Student: The target is a carrier domain-containing protein from unclassified Acidobacteriota: MKHITADEAKRFVVAQLAHPIAAKGLIPENLPDNFDLLTEGIIDSLGFVDLVMALERYFDIKVDFGGLDPESLTVLGPISQYIAEKSRVASSRST

The starting nanobody, numbered sequentially along its chain, is: DVQLVESGGGLVQPGGSLRLSCAASESIFRGNVMAWYRQGPGEQRELVAVIDVDGGTRYADSVKGRFTISRDNAKNMVYLLMSNLRPEDTAVYYCNRFLGGPWGQGTQVTVSS

Where do they meet?

Tutor: The target's helical residues Ser45, Leu46, Phe48, Val49 and Asp50 face the binder's CDR loops, and CDR3 also reaches target Pro70. The target loop from Lys62 to Gly66 lies against the binder's framework. All structures and binding outcomes here are computed, not measured.

Student: Each round edits the best binder so far, the parent. Do Tyr59Ile and Phe98Leu leave binding better or worse?

Tutor: Better, by prediction, so both are kept. In CDR3, Phe98 contacts target Phe48 and Val49, whereas the smaller Leu98 meets Ser45 and Val49, perhaps fitting more comfortably. CDR2 position 59 only grazes target Met53 either way. Neither edit can take sole credit.

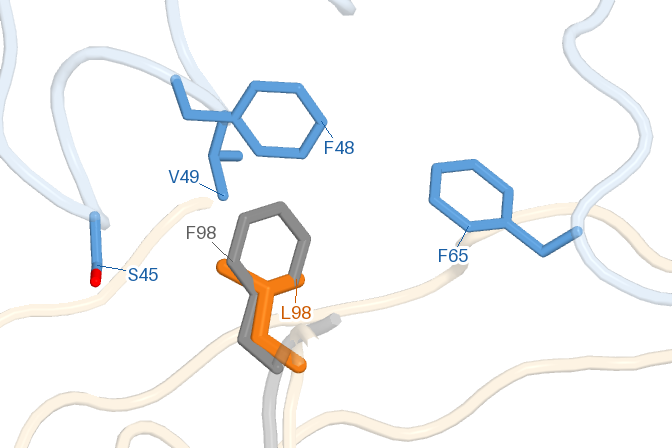
Phe98Leu, with the old side chain gray, the new orange, and target Ser45, Phe48, Val49 and Phe65 blue. The close-ups each come from a single predicted structure, whose polar contacts are dashed; only those that persist from model to model count as bonds in the text.

Student: If we introduce Arg58Phe, should we expect improvement?

Tutor: No, expect a steep decline. In CDR2, Arg58 lies against target Leu46, Val49 and Met53 and forms a salt bridge with Asp50. The variant has no reliable pose, plausibly because phenylalanine offers greasy surface without the charge.

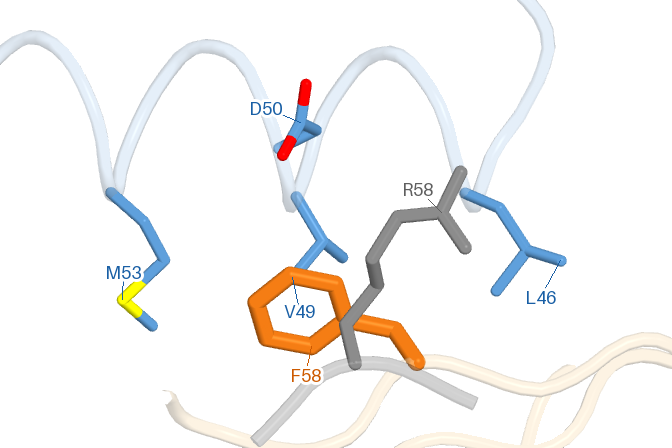
Arg58Phe beside target Leu46, Val49, Asp50 and Met53.

Student: Judge Leu99Ile: does binding drop?

Tutor: Yes, it is predicted to drop. This CDR3 residue keeps target Phe48 but trades Pro70 for Glu71. Isoleucine branches nearer the backbone, which may fit this hydrophobic patch less well.

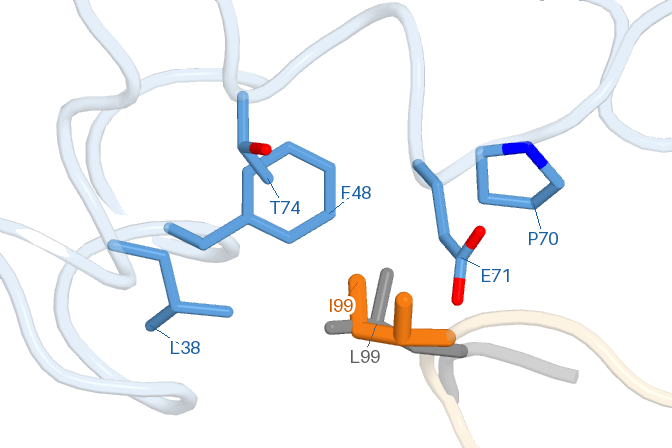
Leu99Ile near target Phe48, Pro70 and Glu71.

Student: Leu99Asn: good idea or bad?

Tutor: Bad; predicted binding falls sharply, with no dependable pose. Asparagine is roughly leucine's shape, but its polar amide probably suits target Phe48 and Pro70 poorly.

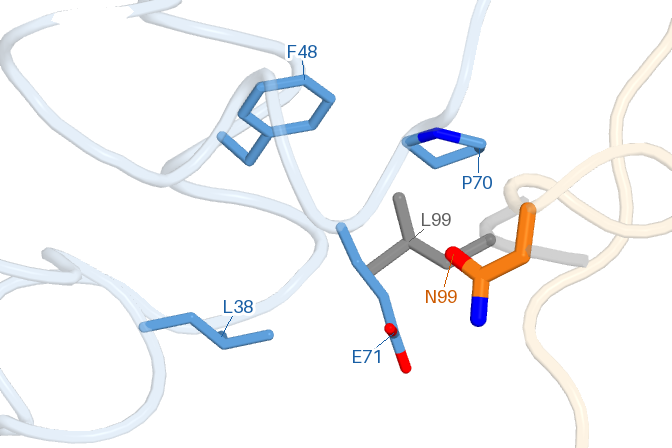
Leu99Asn near target Phe48, Pro70 and Glu71.

Student: Is Gly56Phe with Leu99Asp better or worse than the parent?

Tutor: Far worse in the model, and the pose is uncertain. Gly56 in CDR2 only brushes target Leu46. Aspartate at 99 would put charge against the target's hydrophobic patch, near acidic Glu71. That may suffice, though the added ring could also contribute.

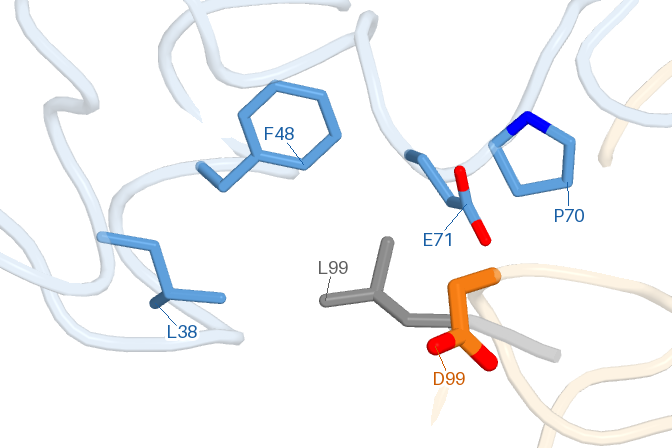
Leu99Asp near target Phe48, Pro70 and Glu71.

Student: Should we expect Val33Thr to help?

Tutor: Yes, improvement is expected, and it joins the parent. Valine in CDR1 rests against target Ser45. Similarly shaped threonine preserves that contact and adds a hydrogen bond to the serine, the likely source of the gain.

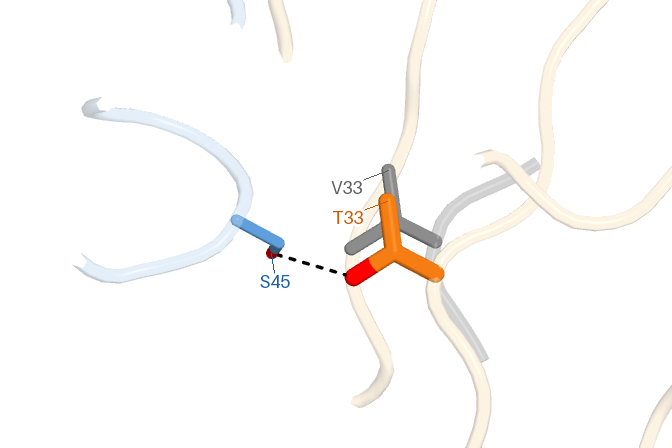
Val33Thr beside target Ser45.

Student: Does binding drop with Asp52Trp?

Tutor: Yes, the model has it dropping steeply. Asp52 in CDR2 sits against target Leu46. Tryptophan might seem a natural partner for leucine, but no trustworthy pose emerges, so there may be too little room.

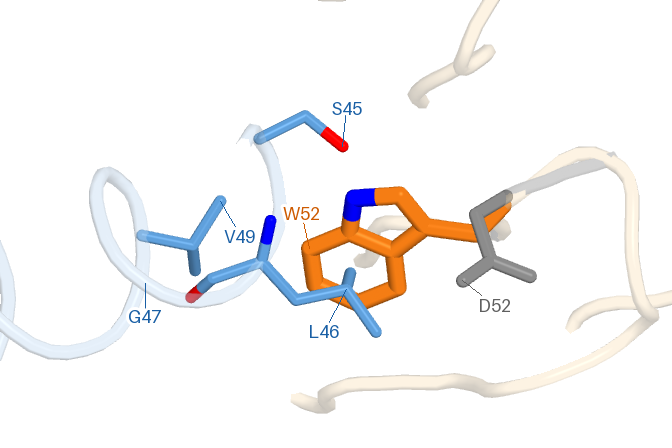
Asp52Trp laid onto the parent's pose, near target Ser45, Leu46 and Val49.

Student: Arg58His with Gly100Asn: good idea or bad?

Tutor: Bad; predicted affinity falls a long way. His58 touches target Val49 and Met53 but loses Leu46, and the Asp50 salt bridge becomes a hydrogen bond. In CDR3, Gly100 skims target Pro70, while Asn100 hydrogen-bonds to Glu71. Losing arginine's charge and reach is the likelier cause, given Arg58Phe, but the edits aren't separated.

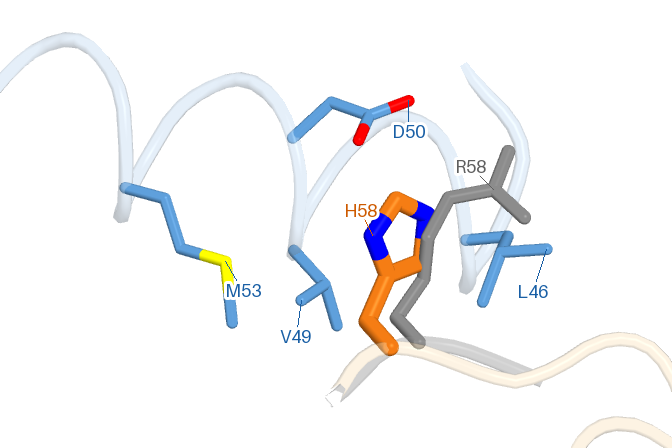
Arg58His beside target Leu46, Val49, Asp50 and Met53.

Student: Does Leu98His leave binding better or worse?

Tutor: Much worse, by prediction. In this parent, Leu98 touches target Ser45, Phe48 and Val49. Histidine keeps Val49 and hydrogen-bonds to Ser45, but loses Phe48. A new hydrogen bond apparently cannot repay putting a polar ring against a largely hydrophobic surface.

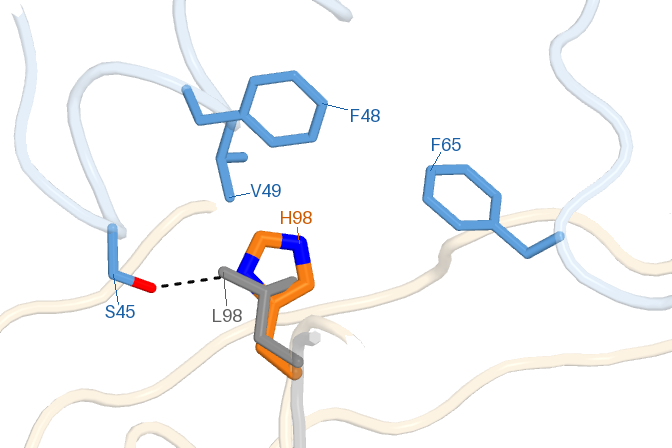
Leu98His near target Ser45, Phe48, Val49 and Phe65.

Student: If we introduce Gly101Arg, should the binder improve?

Tutor: Yes, a gain is expected, so it is carried forward. Glycine in CDR3 makes no lasting contact. Arginine reaches the target loop, hydrogen-bonding to the backbone of Phe65 and Leu68 and leaning on Pro70; its long, donor-rich side chain suits exposed carbonyls. Meanwhile, binder Leu99 gains target Phe65, and Leu98 lets go of Phe48.

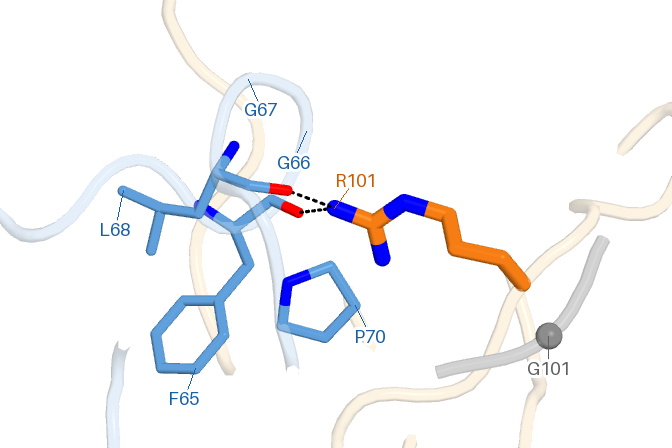
Gly101Arg beside target Phe65, Leu68 and Pro70.

Student: Judge Val50Leu with Arg101Ala: does binding drop?

Tutor: Yes, sharply in the prediction, leaving no credible pose. Alanine cannot make arginine's bonds to the target backbone, and leucine may crowd the spot where CDR2's Val50 meets target Val49. Their shares are unclear.

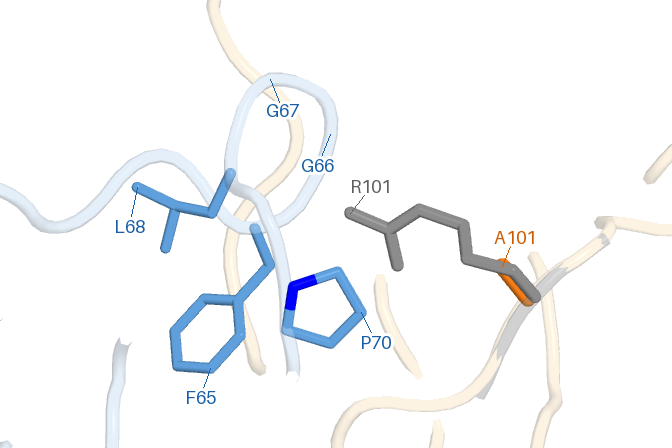
Arg101Ala laid onto the parent's pose, near target Phe65, Leu68 and Pro70.

Student: Leu99Ile on the current parent: good idea or bad?

Tutor: Bad; modelled binding declines. Isoleucine retains target Phe48 and Pro70 but loses Phe65. Binder Arg101 also loses Pro70 and its bond to Phe65, suggesting that leucine's shape helps seat the neighboring arginine.

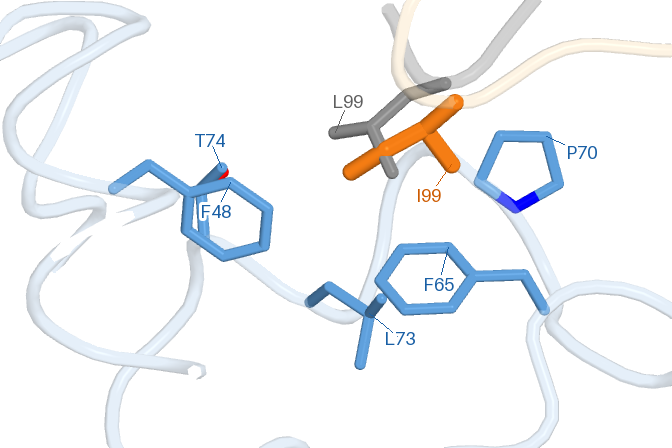
Leu99Ile near target Phe48, Phe65 and Pro70.

Student: Are Leu98Phe and Arg101Gly together better or worse?

Tutor: Worse, as computed. Phe98 trades target Ser45 for Phe48, and Gly101 gives up arginine's hold on the target loop. That fits the earlier gain from arginine, but leaves position 98's own effect unresolved.

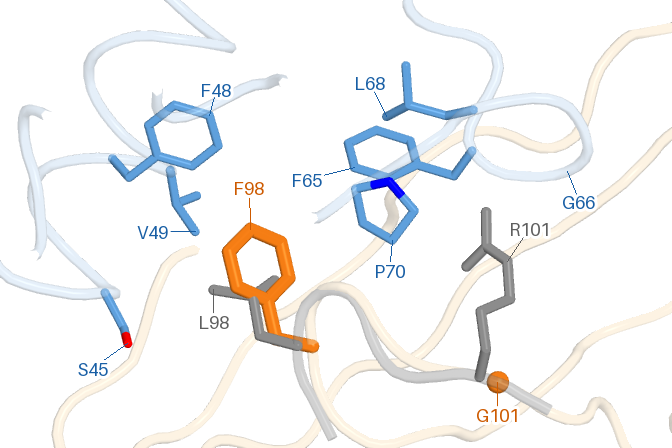
Leu98Phe and Arg101Gly near target Ser45, Phe48, Val49, Phe65, Leu68 and Pro70.

Student: Should we expect improvement from Asp52Phe with Arg101Leu?

Tutor: No, expect a large decline. Phe52 touches target Val49 as well as Leu46, and Leu101 keeps Pro70 but cannot make arginine's hydrogen bonds. Binder Thr33 and Arg58 also sit less snugly against target Ser45 and Asp50. Extra hydrophobic contact seems not to cover these losses, and either edit could be responsible.

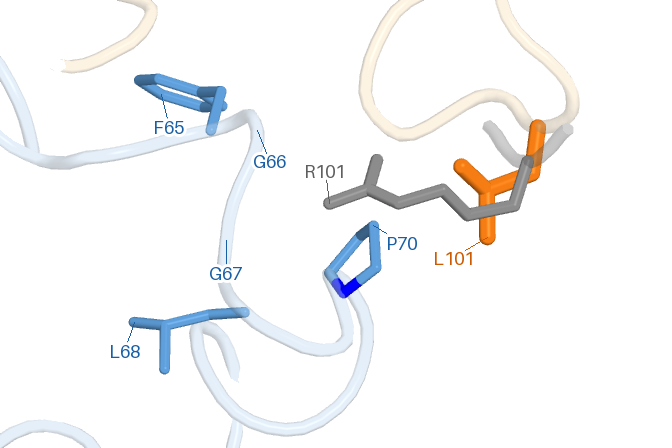
Arg101Leu beside target Phe65, Leu68 and Pro70.

Student: Does binding drop with Thr57Tyr and Leu99Ile?

Tutor: Yes, a drop is predicted. CDR2 position 57 only grazes target Leu46 either way. Ile99 exchanges target Phe65 for Glu71, and binder Arg101 loses its backbone hydrogen bonds. Leu99Ile alone already sets this parent back, so tyrosine need not be involved.

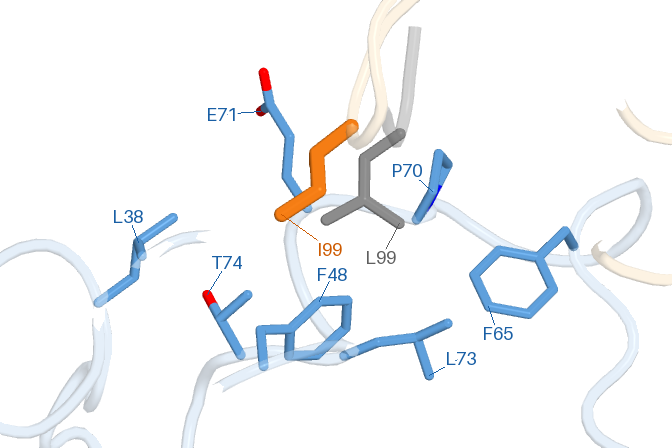
Leu99Ile near target Phe48, Phe65, Pro70 and Glu71.

Student: Gly56Ser: good idea or bad?

Tutor: Neither, really. Predicted binding holds steady, and the parent stays. Serine, like glycine, just brushes target Leu46. Binder Arg58 picks up target Met53, and Arg101 shifts a backbone bond from target Leu68 to Gly67, with no evident net benefit.

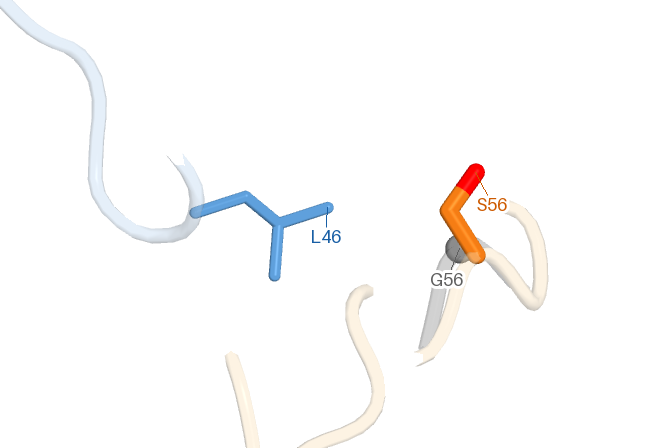
Gly56Ser near target Leu46.

Student: Does Gly56Ser with Arg101Gly leave binding better or worse?

Tutor: Worse, the prediction says. Ser56 remains peripheral, while Gly101 has no steady hold on the target and binder Leu99 loses target Phe65. Since Gly56Ser alone is neutral, removing arginine probably explains the decline.

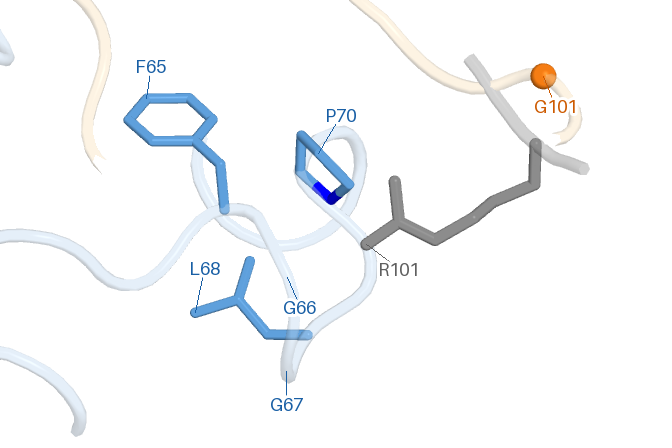
Arg101Gly beside target Phe65, Leu68 and Pro70.

Student: Which design is best overall?

Tutor: The one carrying Val33Thr, Tyr59Ile, Phe98Leu and Gly101Arg. It has a confidently modelled interface and is predicted to bind far better than the start.

Its sequence is: DVQLVESGGGLVQPGGSLRLSCAASESIFRGNTMAWYRQGPGEQRELVAVIDVDGGTRIADSVKGRFTISRDNAKNMVYLLMSNLRPEDTAVYYCNRLLGRPWGQGTQVTVSS

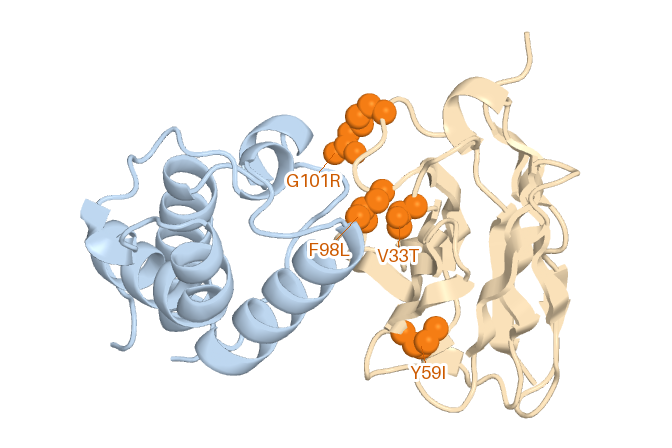
The final complex, with the target pale blue, the binder pale orange, and side chains that differ from the start as orange spheres.

Student: So what does this target want from a binder?

Tutor: The predictions favor hydrophobic contact bordered by well-placed polar groups. On the binder, that means threonine at 33 to hydrogen-bond with target Ser45, arginine at 58 to cover Leu46 and Val49 and pair with Asp50, and arginine at 101 to reach the backbone of Phe65 and Leu68. Leucine at 99 suits target Phe48, Phe65 and Pro70. Leucine at 98 fits against target Val49, though its advantage over phenylalanine is never isolated.

The unedited framework supplies the rest. Binder Tyr37 and Leu47 meet target Phe65, Gln44 and Arg45 hold the target around Asp64, and Glu46 and Asp61 form salt bridges with target Lys62 and Arg57, respectively.

The predictions argue against histidine at 98, isoleucine or polar residues at 99, bulky rings at 52, and giving up the arginine at either 58 or 101.